# Side-chain requirements for a minibinder against kynureninase

The site on this gammaproteobacterial kynureninase poses a mixed chemical problem. Its helices expose leucines, a valine and a tryptophan alongside histidines and charged residues, so a binder must cover nonpolar surface while accommodating the polar groups around it. All structures and binding outcomes here are computational predictions rather than measurements, and experiments might show something different.

Target sequence: MEVGVELQASADMTKVRDKSRRLGELFIQLVETHCEGMGFALASPRDAERRGSQVSFTHEHAYPIMQALIARNIIGDFRAPDILRFGFAPLYVRHVDIWDTVQALADIMTTGEWDKPQYKQRSAVT

Starting 65-residue binder: QEYPFIFEDDYDAKLVKDGELVTIIYDDSIEITAYVDGDKAKVKIDDEWREVPIDENNVVKIPLQ

This is the structural model for those sequences.
Amino acid sequence: MEVGVELQASADMTKVRDKSRRLGELFIQLVETHCEGMGFALASPRDAERRGSQVSFTHEHAYPIMQALIARNIIGDFRAPDILRFGFAPLYVRHVDIWDTVQALADIMTTGEWDKPQYKQRSAVT
Amino acid sequence: QEYPFIFEDDYDAKLVKDGELVTIIYDDSIEITAYVDGDKAKVKIDDEWREVPIDENNVVKIPLQ
Repeated sequence: MEVGVELQASADMTKVRDKSRRLGELFIQLVETHCEGMGFALASPRDAERRGSQVSFTHEHAYPIMQALIARNIIGDFRAPDILRFGFAPLYVRHVDIWDTVQALADIMTTGEWDKPQYKQRSAVT
Repeated sequence: QEYPFIFEDDYDAKLVKDGELVTIIYDDSIEITAYVDGDKAKVKIDDEWREVPIDENNVVKIPLQ
């Protein structure tokens, strides 16, 4: 888990940890309100102390959705069978990045972009 | 329509809906009143109202001065 020790030494560790919690809280809030009714369910604890700096949601079409996000340079992780997982390292991630990610996710869902054949190919696509 | 109001030091952000008046407390000490007025954001800091632009991504940056 420990990376970037020099960066941590230059920061207020209390504020850094608080920001990590706030980033995750914002992400959950935005997905649940802006992507409401689109099939996402929270798979991480709501309690920030139990959740850490990652947030996971389930979705029936998690794989192609994640591929569509990655195609937009939004890097998350797919965990079989149905998990989208997002990490929020506070020294690198800004609140605007959270906002941008969820706006992109909502757009992918409303336009149907995730349903394109290239995003559904697991065995051959890099 | 929701608008993220993000502090310039990126410590926190709050979502503000069109037509909503909210109080934002920064660092447990600074109280900011905020709302969206048409294509502009209004924030009250230290009893002084300021007009803050809403960018093309619907983001508002709250000054800390």

Each candidate is built from the running best and compared with it. Mutations are always in the binder, and the residues named as contact partners belong to the target.

## The central loop and its flanking strands

The first candidate combines D10E and L15H. Loop residue D10 forms a salt bridge with target K19, touches R94 and hydrogen-bonds to H95, while L15, on the second strand, lies against L26, Q29, L30 and W99. The candidate ranks far worse, with no reliable pose. A longer acid may misalign the polar contacts, and histidine may suit the largely nonpolar patch poorly.

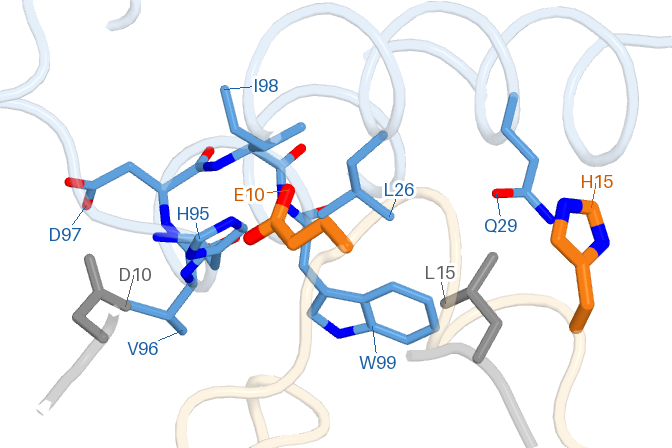
D10E and L15H are overlaid on the earlier pose near target L26, H95 and W99, with old side chains gray, new ones orange and target residues blue. Throughout, dashed lines are the polar contacts of just the one model drawn; the description keeps to bonds found in a majority of the models.

Next come Y11H, A13T and N57V. Y11 rests against target K15, D18 and R22 and hydrogen-bonds to D18; A13 touches H95; and N57, in a separate loop, hydrogen-bonds to W99 and D100. Computed binding drops sharply, and the binder cannot be placed with confidence. Valine cannot form side-chain hydrogen bonds, which is one possible cause among several.

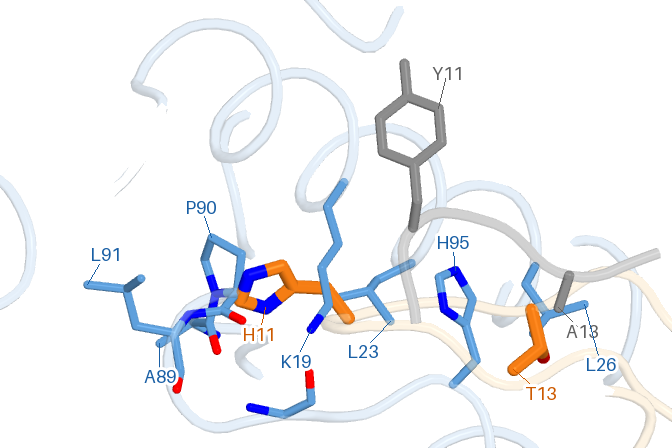
Y11H and A13T are overlaid on the earlier pose near target K19, L26 and H95.

E2Y, L15W and D27Q replace a first-strand glutamate bonded to target H34, the leucine beside L26 and L30, and a loop aspartate with no stable contact. Together they are predicted to weaken binding greatly. The pose is uncertain, but the large aromatic rings may crowd the helix.

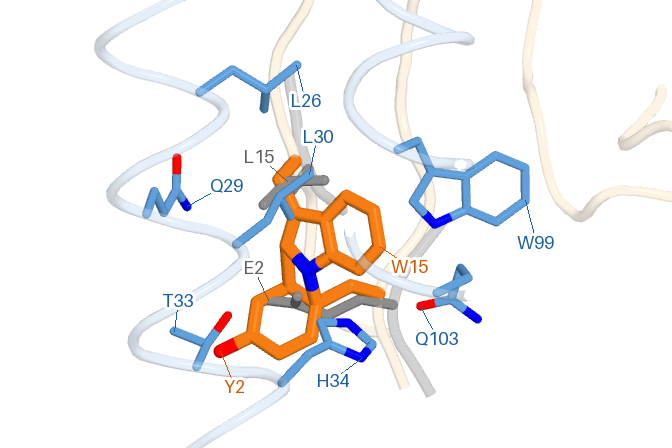
L15W and E2Y are shown with target L26, L30, H34 and W99.

P4A, A13L and Y26M alter the proline on target W99, the alanine on H95 and a third-strand tyrosine with no lasting contact. This candidate also ranks far worse. A4 still touches W99 and L13 reaches L26, but binder I6 loses H95, D12 loses its salt bridge to R22, and L15 loses L26. The bulkier residue at 13 may displace its neighbors.

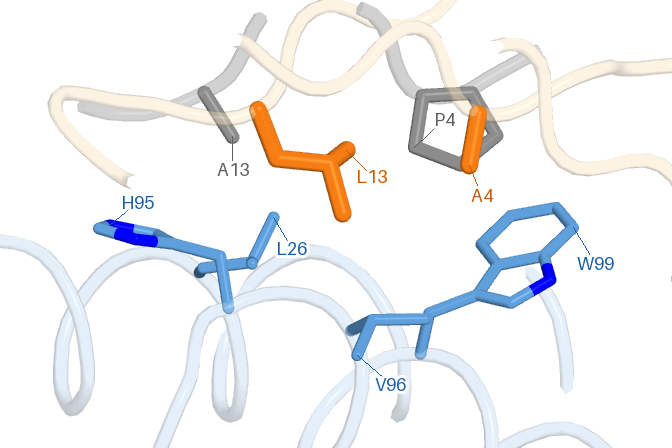
A13L and P4A are shown with target L26, H95, V96 and W99.

P4M, D10E and Y11Q change the proline on target W99, the aspartate paired with K19 and the tyrosine bonded to D18. The modelled interaction gets much weaker. M4 extends to L26 and L30, but E10 loses the salt bridge and some of the hydrogen bonding to H95, and Q11 makes only a backbone hydrogen bond to R22. The extra nonpolar contact apparently cannot offset the losses in the loop.

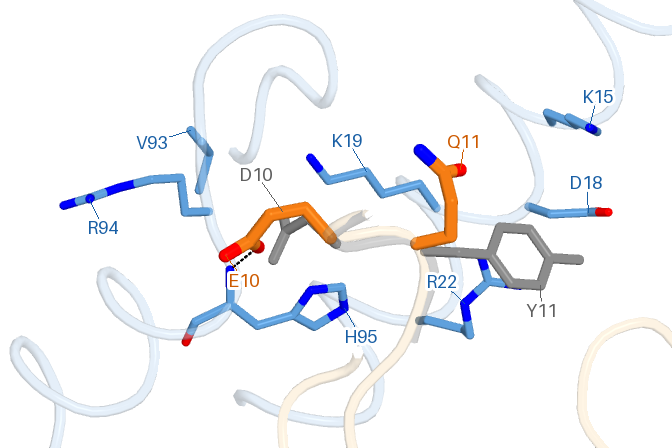
D10E and Y11Q are shown with target D18, K19, R22, R94 and H95.

Y11E, A13N and N57M revisit the residues that meet target D18, H95 and D100, respectively. Computed binding falls steeply, and no dependable pose emerges. Position 13 may lack room for asparagine, and methionine lacks the polar amide of N57.

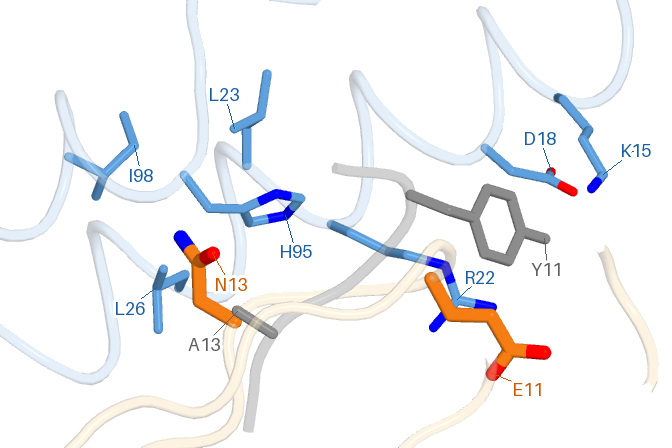
Y11E and A13N are overlaid on the earlier pose near target D18, R22 and H95.

P4L and A13S modify the proline against target W99 and the alanine against H95. The pair is predicted to strengthen binding and is carried into the running best. L4 spans L26, H95 and W99, while S13 stays on H95. Leucine plausibly fills the nonpolar patch better while serine adds polarity with little bulk, though their contributions are not separated.

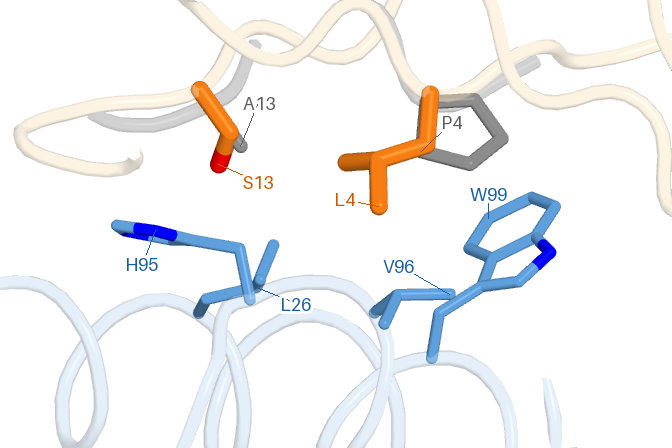
P4L and A13S are shown with target L26, H95, V96 and W99.

Y11F and N57P remove the hydroxyl of a tyrosine now hydrogen-bonded to target R22 and the amide of the asparagine bonded to D100. The candidate ranks worse. F11 adds contact with K19 and a backbone bond to H95, P57 keeps the backbone bond to W99, and binder V59 reaches W99. The bonds to R22 and D100 disappear, however, which may outweigh those gains.

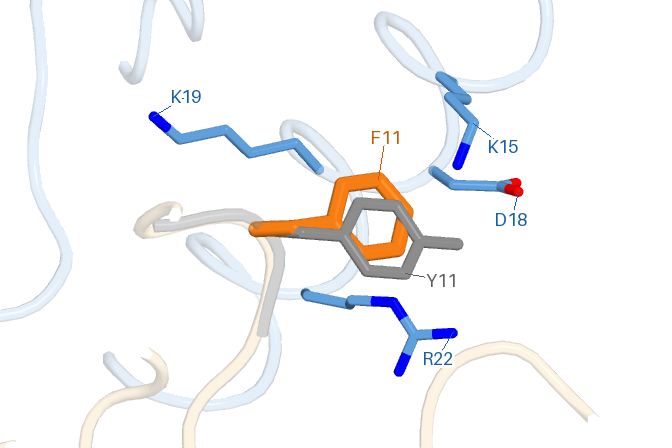
Y11F is shown with target K15, D18, K19 and R22.

## The histidine contacts and the nonpolar patch

E2N, K14V and L15V replace the glutamate bonded to target H34, a lysine without a persistent contact, and the leucine spread over L26, Q29, L30 and W99. Computed binding goes up, and all three mutations are kept. N2 preserves the H34 bond, V14 makes no stable contact, V15 touches only Q29, and binder V59 settles on W99. The contacts do not clearly explain the gain, although removing a positive charge that began near target R22 could help.

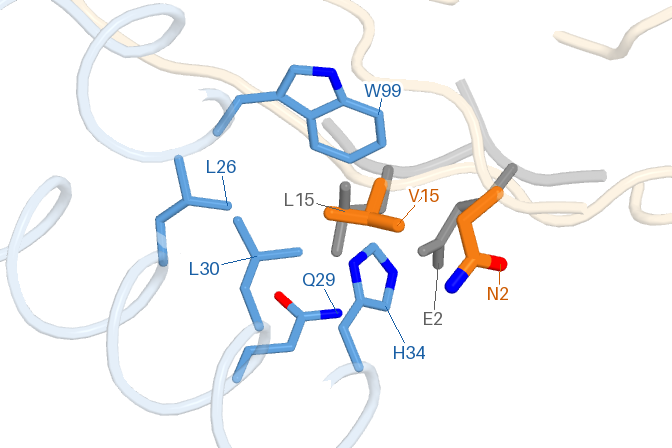
L15V and E2N are shown with target L26, Q29, H34 and W99.

N2Y, L4M and S13A alter the asparagine bonded to target H34, the leucine on L26, H95 and W99, and the serine that now hydrogen-bonds to H95. The modelled interaction gets weaker. M4 adds V96, but Y2 and A13 touch their histidines without bonding to them. Binder D10 gains contact with H95, while Y11 leaves K15 and D18 and shifts its backbone bond from H95 to R22. Either the lost hydrogen bonds or the loop rearrangement could be responsible.

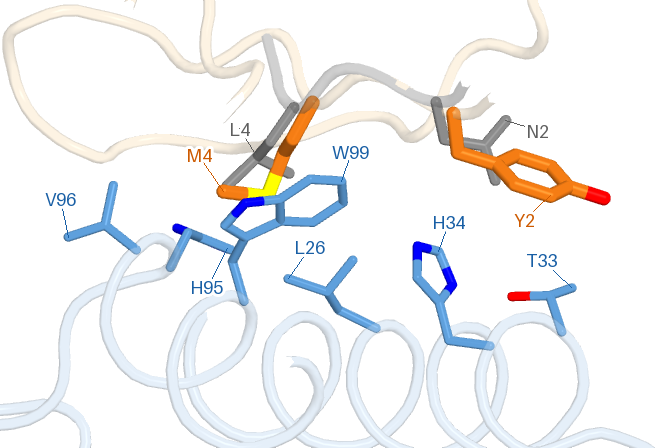
L4M and N2Y are shown with target L26, H34, V96 and W99.

Y11S and D12Q replace the tyrosine that contacts target K15, D18, R22 and H95, and the aspartate salt-bridged to R22. This candidate ranks better and becomes the running best. S11 makes a backbone hydrogen bond to R22, and Q12 lies against that arginine without a salt bridge. Binder D10 gains a hydrogen bond to H95 as S13 loses one. The new loop may seat D10 better, and neither the ring nor the charge appears essential.

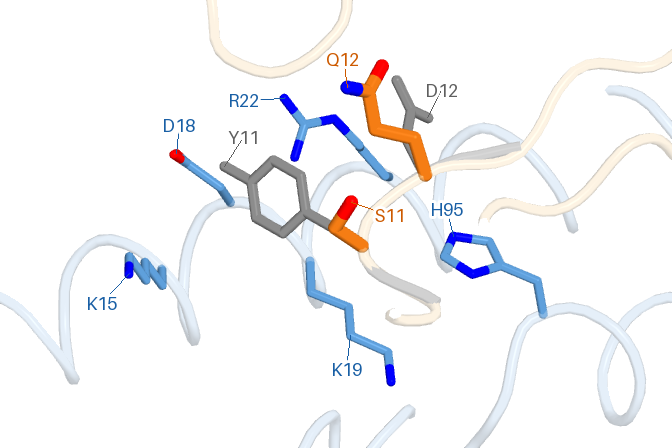
Y11S and D12Q are shown with target D18, K19, R22 and H95.

V15K and N58K put lysines in place of the valine on target Q29 and an asparagine that only grazes W99. They are predicted to weaken binding severely, leaving no trustworthy pose. Charges beside the nonpolar patch may be costly to shield from water, and the site already carries several basic residues.

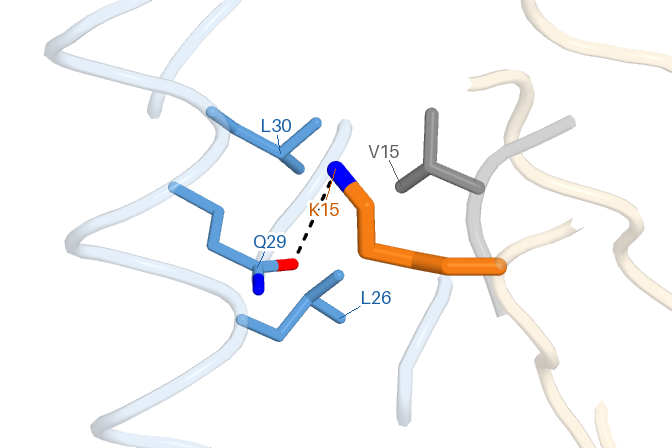
V15K is shown with target L26, Q29 and L30.

N2Y and D10G change the asparagine bonded to target H34 and the aspartate that links K19, R94 and H95. Computed binding goes down sharply. Y2 bonds to Q29 and rests on L30 and H34, but G10 merely brushes R94, and binder S11 loses its bond to R22. Loss of the aspartate's network is the likeliest cause, though it is not tested alone.

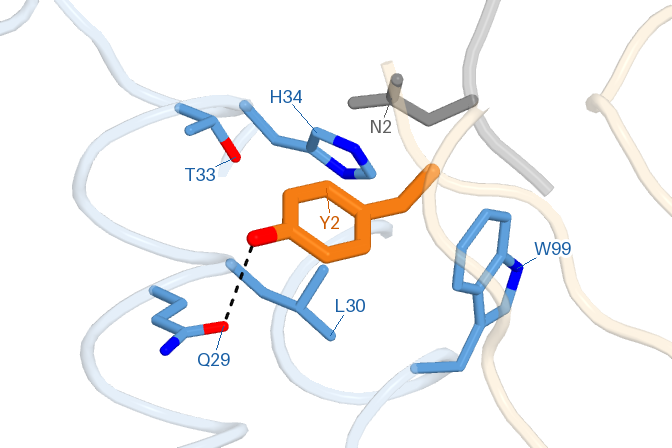
N2Y is shown with target Q29, L30 and H34.

N2V and V15I act on the residues facing target H34 and Q29, respectively. The result ranks worse. V2 gives up the H34 hydrogen bond and touches W99, while I15 regains L26, L30 and W99. Broader nonpolar contact at 15 seems insufficient to make up for the missing polar partner at 2.

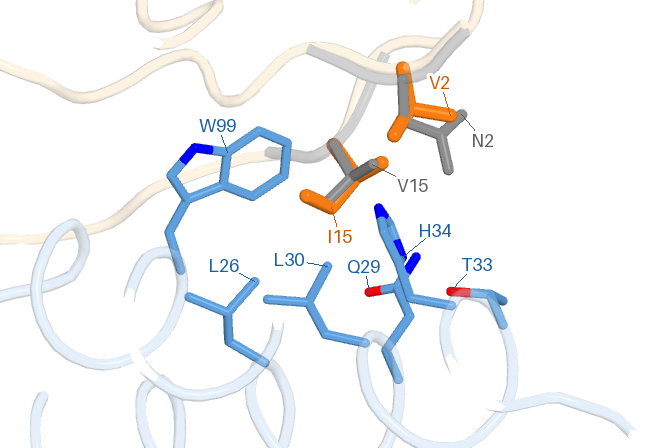
V15I and N2V are shown with target L26, Q29, H34 and W99.

## The loop backbone and adjoining positions

S11I and V15P replace the serine whose backbone bonds to target R22 and the valine on Q29. The modelled interaction becomes far weaker, with no well-defined pose. Proline may disrupt the second strand, and branched isoleucine may strain the loop.

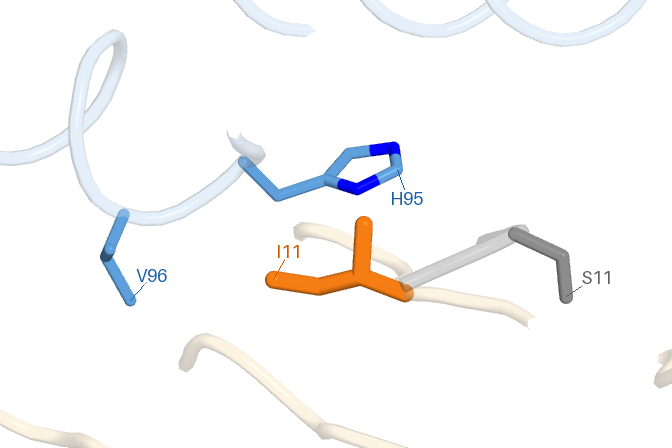
S11I is overlaid on the earlier pose near target H95 and V96.

E8D, S11P and E56S change that same serine and two loop glutamates with no steady partners. Computed binding is essentially unchanged, and the running best is retained. P11 keeps the backbone bond to target R22, D8 and S56 still make no stable contact, and binder D10 trades a backbone bond to H95 for packing against it. This suggests that position 11 can contribute through its main chain, without a hydroxyl.

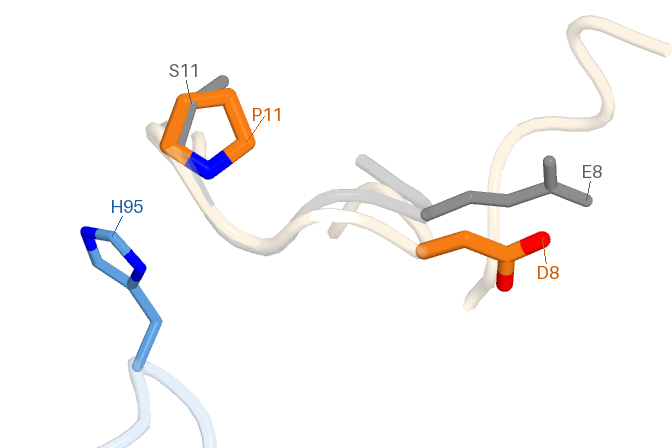
S11P and E8D are shown with target H95.

N2D, L4F and D10I alter the asparagine bonded to target H34, the leucine now on L26, V96 and W99, and the aspartate paired with K19. The candidate ranks far worse and cannot be positioned reliably. Isoleucine cannot reproduce the aspartate's side-chain bonds, and phenylalanine may be too bulky at 4.

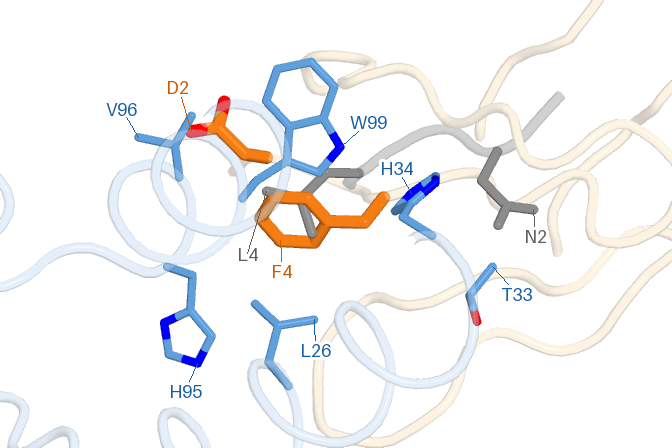
L4F and N2D are shown with target L26, H34, V96 and W99.

## What the target wants from a binder

The best design overall carries E2N, P4L, Y11S, D12Q, A13S, K14V and L15V. It ranks far better than the start, and its predicted interface is confident.

Final sequence: QNYLFIFEDDSQSVVVKDGELVTIIYDDSIEITAYVDGDKAKVKIDDEWREVPIDENNVVKIPLQ

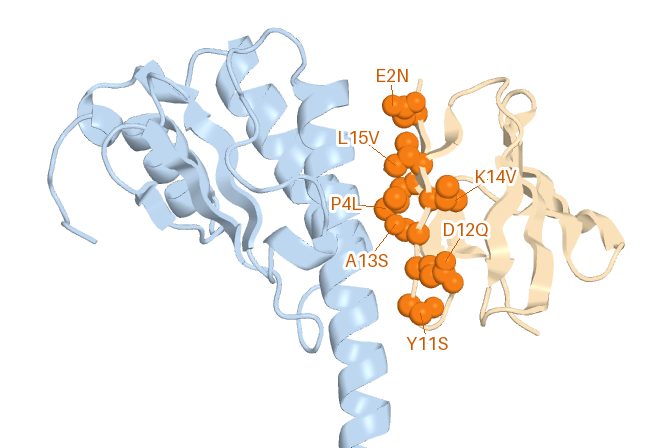
The final complex shows the target in pale blue, the binder in pale orange and side chains that differ from the start as orange spheres.

Mutations always come in groups, so preferences at single positions are inferences. The predictions most consistently favor aspartate at binder position 10, linking target K19, R94 and H95: every candidate that replaces it, even with glutamate, ranks far worse. They also favor asparagines at 2 and 57, which hydrogen-bond to target H34 and D100.

The nonpolar patch appears to want moderate aliphatic side chains. Binder L4 covers target L26, V96 and W99, supported by I6 on V96 and V59 on V96 and W99. Valine suffices at 15, beside target Q29, and serine suits 13, against H95. Near target R22, the predictions favor serine or proline at 11, neutral glutamine at 12 and valine at 14.

The changes to avoid are those that recur in or accompany poor rankings: replacing D10, placing anything larger than serine at 13, using nonpolar or aromatic residues at 2 or nonpolar ones at 57, and putting an aromatic ring, lysine or proline at 15. A larger contact area alone does not reliably raise predicted binding, particularly when the polar contacts around the patch are lost.